Tuning a nanobody against a MarR family regulator

Our target is a MarR family transcriptional regulator from Paracoccaceae.

Target sequence: MTNPNSPATASWIALFRAQKRARTAIDSALNSANLPPLEQYDVLWALEQAMPLGLRPYELEQAVLLPQHGISRLTSQMVKQDLLVRLPCPDDKRGFRLVPSDSGLLLRQRMWQIYQPVITDFFQAKLAPDEVQELMQLLCRTG

Starting nanobody, numbered straight along the chain: EVQLVESGGGVVQPGGSLRLSCVASRIPVHFFDFAWYRQTPGNQRDWLATIYSPGILLYADSVKGRFTVSRDNAKNTVYLQMNSLRPEDTALYYCRDMFFGYWGQGTLVTVSS

Folding the sequences together gives this model.
Amino acid sequence: MTNPNSPATASWIALFRAQKRARTAIDSALNSANLPPLEQYDVLWALEQAMPLGLRPYELEQAVLLPQHGISRLTSQMVKQDLLVRLPCPDDKRGFRLVPSDSGLLLRQRMWQIYQPVITDFFQAKLAPDEVQELMQLLCRTG
Amino acid sequence: EVQLVESGGGVVQPGGSLRLSCVASRIPVHFFDFAWYRQTPGNQRDWLATIYSPGILLYADSVKGRFTVSRDNAKNTVYLQMNSLRPEDTALYYCRDMFFGYWGQGTLVTVSS
């Protein structure tokens, strides 16, 4: 063990543990409401922001926040569930773009009603509003 | 608290070029998504282009090939490079933060001979 107490190492561990706690709280809330996993929210939100044009599958892979194995399989499943629609590409007749269906838009809104309070409580129960803003600024500087 | 300030508009001849700037406050341009819109009197705002935080670029068909969106993280600024301008590009141009939904005040572009 060569420097377990460095501020950088401590910050990494704190970040990792905070993400794990937040994710556990979000997953629990979604599951209790009989809603899909957060990965579906991530897809729906990314595609909603790209309306009306939508995203190609490889663009969607870059746009989502969560690491996702088999994003092609997940999106195909969501198309079958009428949560997503495939649209033709004007400049590439072999490809397609994905957009949310009306059902997909409603599902994202339902999920947000559960998800939003969990995020709000996670940060605001322990931190002042200016501390939440500062945290966002600091984290963005690491990218 | 978040502010977006557009600049760089003006009068230009057909075929000319302009670069619009959108300086963002309190929202880092490299971590959030931004879009450009334009509006003519009596009409809705038309979407033109989006830059996603990982660098994905989307363009409306009406401007594809002529307009380029980019950003400068050090200046916290999003740009719209407009080339081969036409009289129908005359409009008030807005940038928008796609996460919080803030709009800038707009910058006027007039394309006339």

Every structure and binding effect we discuss is computed, and none has been measured.

We begin by changing the binder's Arg26 to Lys. This CDR1 arginine makes a backbone hydrogen bond with the target's Gln137. The replacement is predicted to be neutral for binding, so the starting design remains our best so far, the incumbent. The lysine only grazes target residues Gln133, Met136 and Gln137. Elsewhere, the binder's Trp47 and Met98 pick up the target's Pro52 and Gln49, respectively, while its Phe31 lets go of Gly143. These small shifts may simply cancel.

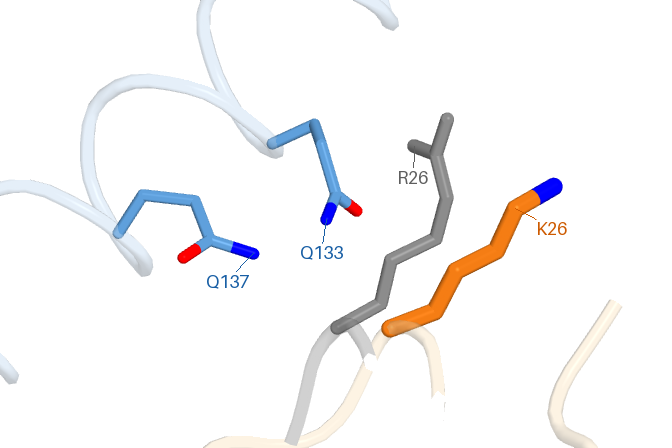
Arg26 to Lys beside Gln133 and Gln137, with the old side chain in gray, the new one in orange and target residues in blue. Dashes in these pictures mark polar contacts in a single prediction; only those that persist from model to model count as bonds in the text.

Next comes Phe31 to Leu, also in CDR1. The phenylalanine rests against Cys140 and Gly143, at the target's C-terminal end. For this mutant, the modelled interface binds far worse, and we keep the incumbent. No reliable bound arrangement emerges, so there are no new contacts to read. Perhaps a short, branched leucine cannot cover the surface that the flat ring does.

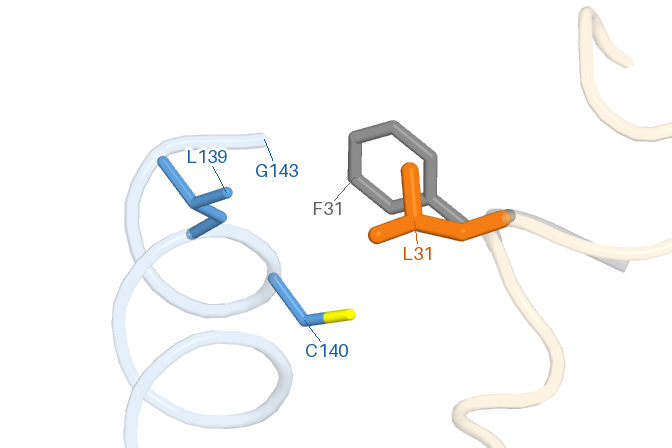
Phe31 to Leu, with the target's Leu139, Cys140 and Gly143.

Now we pair His30 to Arg with Phe31 to Met. The histidine hydrogen-bonds to the backbone of the target's Cys140, next to where Phe31 sits. With these replacements, the binder is predicted to grip the target worse, and the incumbent stays. Again the complex is too uncertain to inspect. Two neighboring contacts are disturbed at once, and we cannot say which matters more.

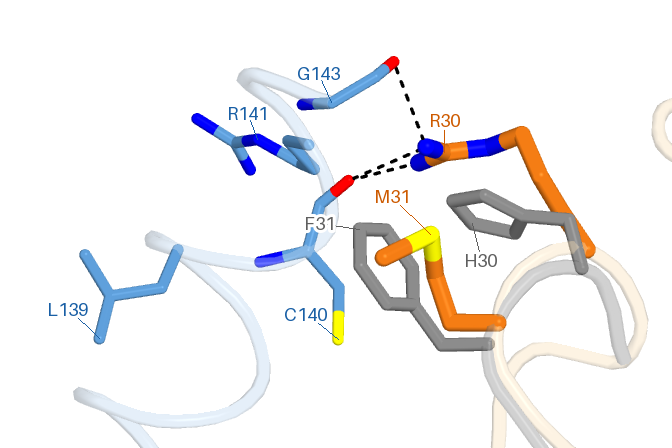
His30 to Arg and Phe31 to Met, near the target's Leu139, Cys140, Arg141 and Gly143.

Back at the residue whose backbone bond reaches the target's Gln137, we try Arg26 to Leu. Should the binder carry this replacement, its computed affinity holds about steady, leaving the incumbent in place. Leucine keeps that bond and adds another backbone bond, to the target's Gln133. Main-chain bonding needs no particular side chain, which may be why the positive charge seems dispensable.

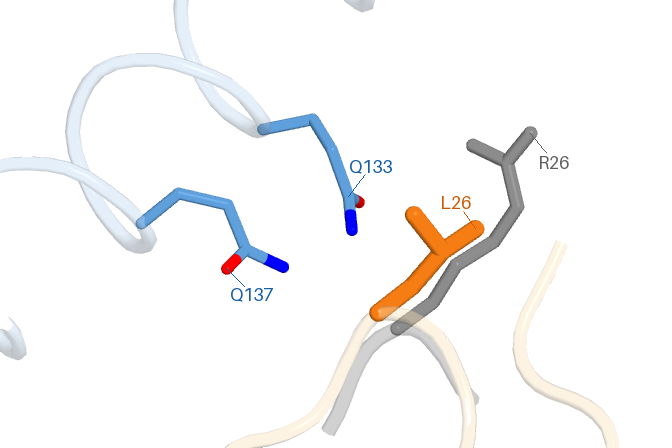
Arg26 to Leu, alongside the target's Gln133 and Gln137.

The next mutant combines Phe31 to Trp, Phe32 to Tyr and, in CDR2, Tyr59 to Trp. On the target, Phe31 covers Cys140 and Gly143, Phe32 lies against Met136, and Tyr59 just brushes Leu53. Built into the incumbent, this trio greatly loosens predicted binding, and we drop it. The binder finds no convincing placement. All three side chains grow, so crowding is plausible, though we cannot blame any one of them.

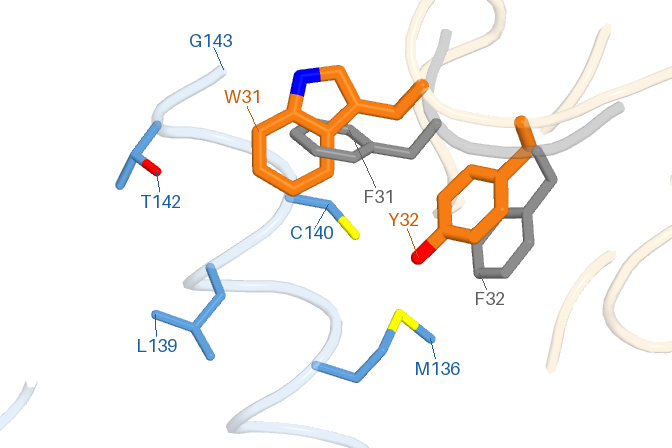
Phe31 to Trp and Phe32 to Tyr, with the target's Met136, Leu139, Cys140, Thr142 and Gly143.

Consider Pro28 to Lys together with Ile56 to Val. The CDR1 proline nestles against the target's Met136 and Cys140, and the CDR2 isoleucine leans on its Glu59 and Gln62. The pair is predicted to be highly unfavorable for binding, so neither is kept. We have no trustworthy structure to consult. Lysine would bring charge to a nonpolar patch and remove proline's stiffness, while valine would offer less packing surface. Either could be costly.

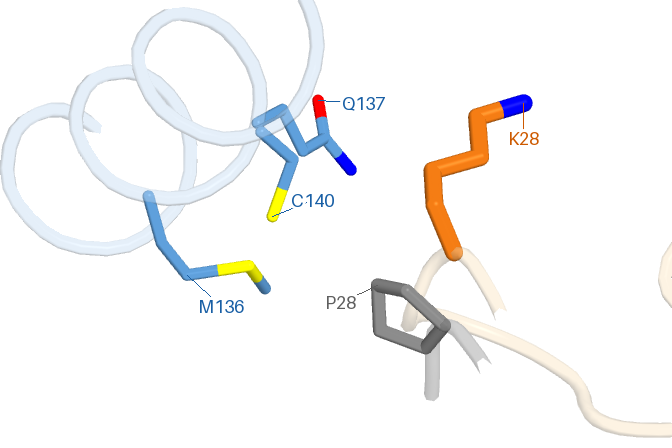
Pro28 to Lys, next to the target's Met136, Gln137 and Cys140.

We now take His30 to Arg and Phe31 to Met, and add Tyr52 to Leu in CDR2. The first two old residues contact the target's C-terminal end. The tyrosine lies on the target's Gln49 and Ala50 and hydrogen-bonds to the backbone of both. For this mutant, the interface is computed to bind far better, and it becomes the incumbent.

Arg30 now rests on the target's Gly143 and bonds to its backbone, Met31 meets Cys140, and Leu52 sits against Gln49. The framework's Trp47 also reaches the target's Pro52. Since the two CDR1 replacements alone do worse than the start, Leu52 makes the difference, at least in their company. It gives up hydrogen bonds, so the likely benefit is that a smaller side chain lets the surfaces settle together.

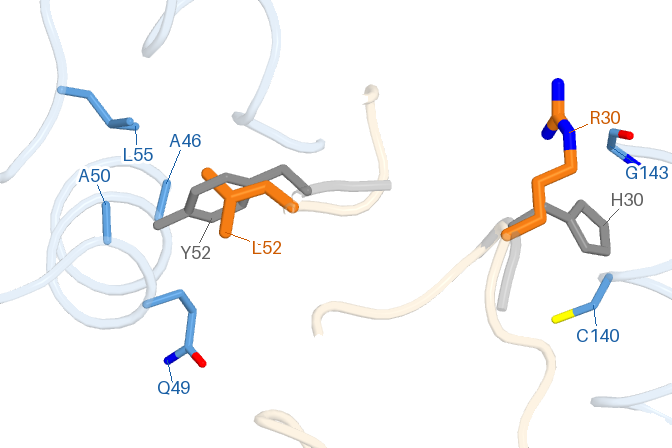
Tyr52 to Leu and His30 to Arg, with the target's Ala46, Gln49, Ala50, Leu55, Cys140 and Gly143.

From here we try Arg30 to Tyr with Tyr59 to Trp. The arginine holds the target's Gly143, while Tyr59 hardly reaches its Leu53. With this pair, the binder grips far worse in the prediction, and we discard both. Tyr30 makes no lasting contact with the target, and Trp59 is as marginal as the residue it replaces. The rings add bulk without adding interface, but their separate effects are unknown.

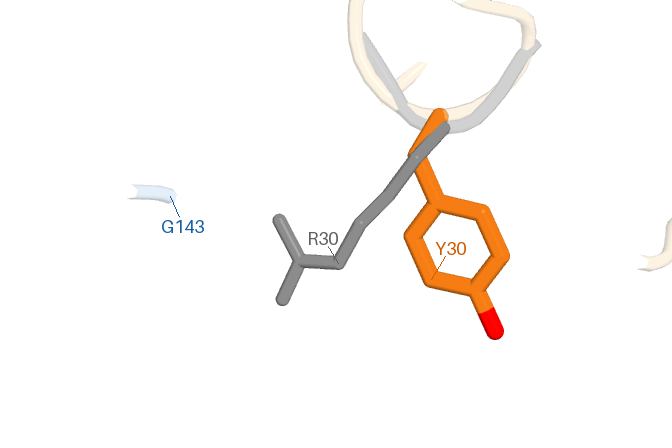
Arg30 to Tyr, beside the target's Gly143.

Next is Ile56 to Trp, on its own. In the incumbent, this isoleucine lies against the target's Glu59. Should the binder carry tryptophan here, its predicted affinity falls sharply, so isoleucine stays. The complex cannot be placed with any certainty. A reasonable inference is that the large indole does not fit against this target helix.

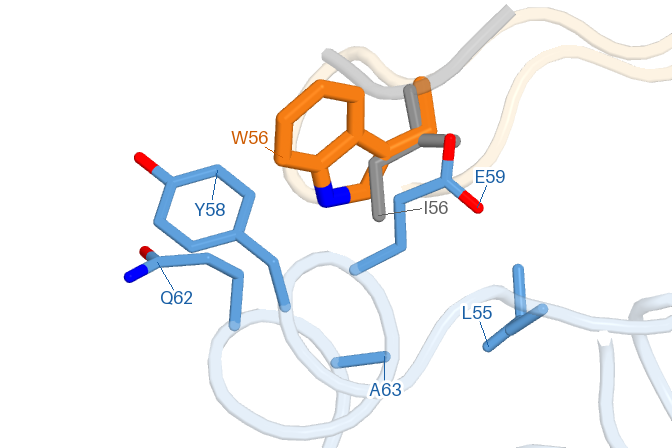
Ile56 to Trp, among the target's Leu55, Tyr58, Glu59, Gln62 and Ala63.

We turn to Phe32 to Lys, where the ring presses on the target's Met136. Introduced into the incumbent, the replacement severely loosens computed binding and is set aside. No dependable bound structure results. Methionine's sulfur and methyl group pair well with aromatic rings, and a charged, flexible lysine is probably a poor substitute.

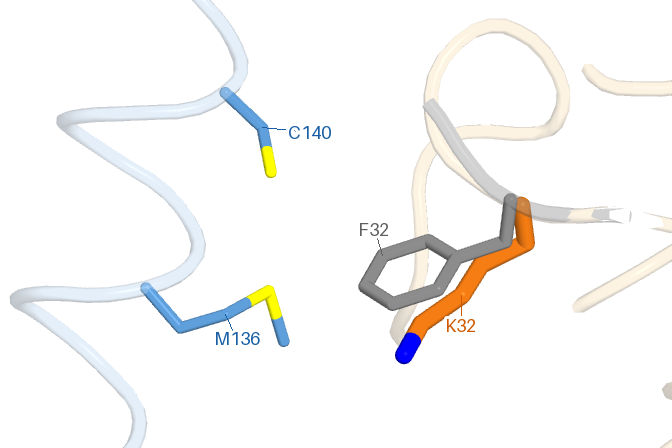
Phe32 to Lys, laid onto the earlier design's pose, with the target's Met136 and Cys140.

What about Ile56 to Leu? The residue facing the target's Glu59 keeps its size and changes only its branching. This is predicted to be unfavorable for binding, and the incumbent stands. Leucine touches both Glu59 and Gln62, and the binder's Phe99 gains contact with the target's Trp45, so the contacts do not explain the decline. The site may prefer isoleucine's exact shape.

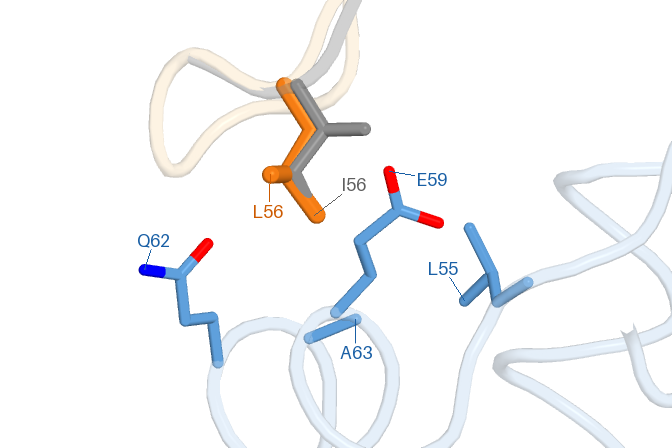
Ile56 to Leu, facing the target's Leu55, Glu59, Gln62 and Ala63.

Now we combine Arg30 to Asn with Phe99 to Tyr, in CDR3. The arginine bonds to the target's Gly143, and the phenylalanine only skims its Trp45. For this mutant, the interface is expected to bind better, and both replacements enter the incumbent. Asn30 scarcely meets Gly143, whereas Tyr99 settles against Trp45. That aromatic contact is an appealing explanation, but neither change is tested alone. We do learn that the hydrogen bond from position 30 can be spared here.

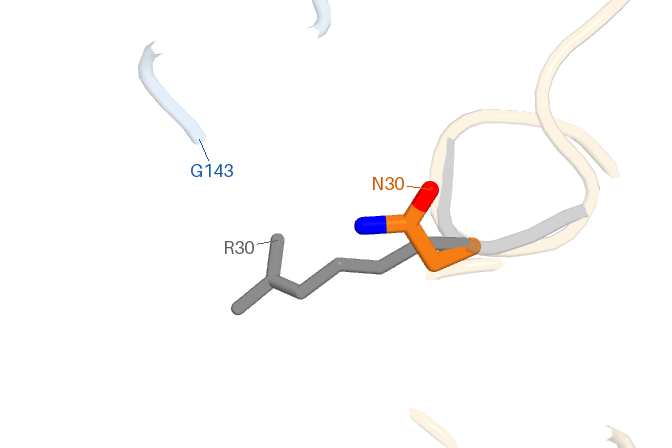
Arg30 to Asn, near the target's Gly143.

Then comes Asp33 to Asn in CDR1, where the aspartate lies at the fringe of the target's Gln49. With it, the binder is predicted to grip the target better, giving us a new incumbent. Asn33 hydrogen-bonds to Gln49, while the binder's Leu52 loses its contact with that glutamine. The amide is about the size of the carboxylate, but it can donate a hydrogen bond as well as accept one, and it has no charge to bury. Both features probably suit a glutamine partner.

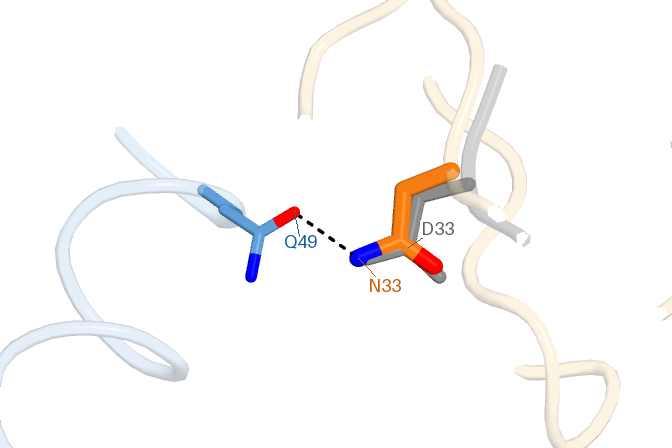
Asp33 to Asn, with the target's Gln49.

Our next mutant carries Pro28 to Val, Met31 to Phe and Ile56 to Tyr. On the target, the proline touches Met136 and Cys140, the methionine Cys140, and the isoleucine Glu59. Should the binder carry all three, its modelled affinity drops steeply, so we keep none. Val28 retains Cys140 but loses Met136, and Phe31 still meets Cys140. Tyr56 reaches Glu59 and Gln62, while the binder's Pro54 comes away from Gln62. Thinner packing in CDR1 and extra bulk in CDR2 could both contribute.

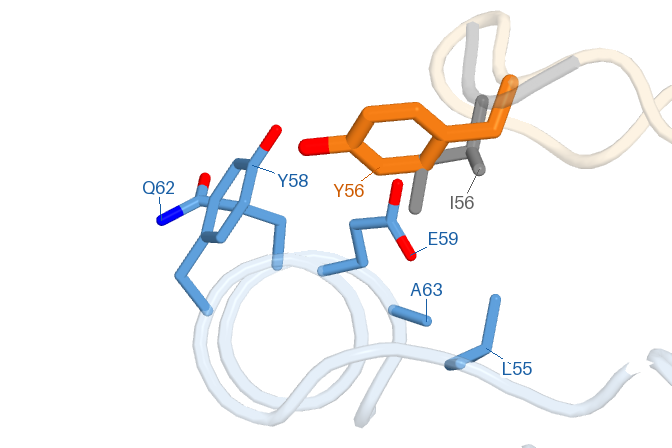
Ile56 to Tyr, with the target's Leu55, Tyr58, Glu59, Gln62 and Ala63.

We also try Arg26 to Asn. The arginine now lies against the target's Gln133 and makes a backbone hydrogen bond with it. Engineered into the incumbent, this replacement roughly preserves predicted binding, and arginine stays. Asparagine makes only glancing contact with target residues Gln133, Met136 and Gln137. With lysine, leucine and asparagine all tolerated, this side chain seems to contribute little.

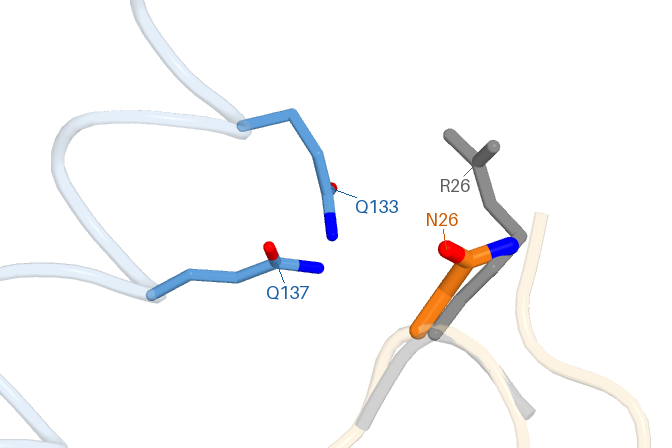
Arg26 to Asn, by the target's Gln133 and Gln137.

The best design overall is therefore the one that gains Asn33. Relative to the start, it carries His30 to Asn, Phe31 to Met, Asp33 to Asn, Tyr52 to Leu and Phe99 to Tyr. It is predicted to bind far better than the starting nanobody, and its interface is modelled with confidence.

Final sequence: EVQLVESGGGVVQPGGSLRLSCVASRIPVNMFNFAWYRQTPGNQRDWLATILSPGILLYADSVKGRFTVSRDNAKNTVYLQMNSLRPEDTALYYCRDMYFGYWGQGTLVTVSS

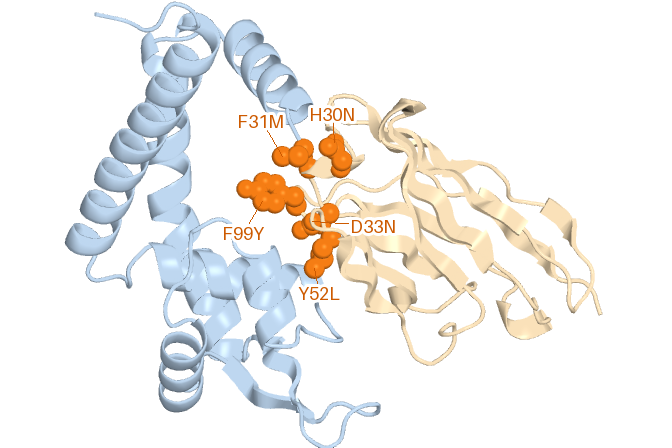
The whole final complex, with the target in pale blue, the binder in pale orange and the side chains that differ from the start as orange spheres.

So what does this target want? At its Met136 and Cys140, the predictions favor nonpolar cover from the binder's Pro28, Met31 and Phe32. Around its Gln49 and Leu55, they favor a neutral amide at binder position 33 and leucine over tyrosine at 52. Its Glu59 is best met by Ile56, and its Trp45 by an aromatic residue, with Tyr99 favored together with Asn30. The binder's Trp47 and Leu58 line the target loop around Leu53, Pro54 meets Gln62, and Lys64 forms a salt bridge with Asp91, though these binder positions are never varied.

The predictions leave position 26 fairly free. They argue against lysine at 32, and against either bulk or altered branching at 56. Leucine at 31 fares poorly in the starting design, and replacing Pro28 or putting tryptophan at 59 looks risky, although those two are only seen alongside other changes. Throughout, a well-fitting side chain appears to count for more than a larger one or an extra contact.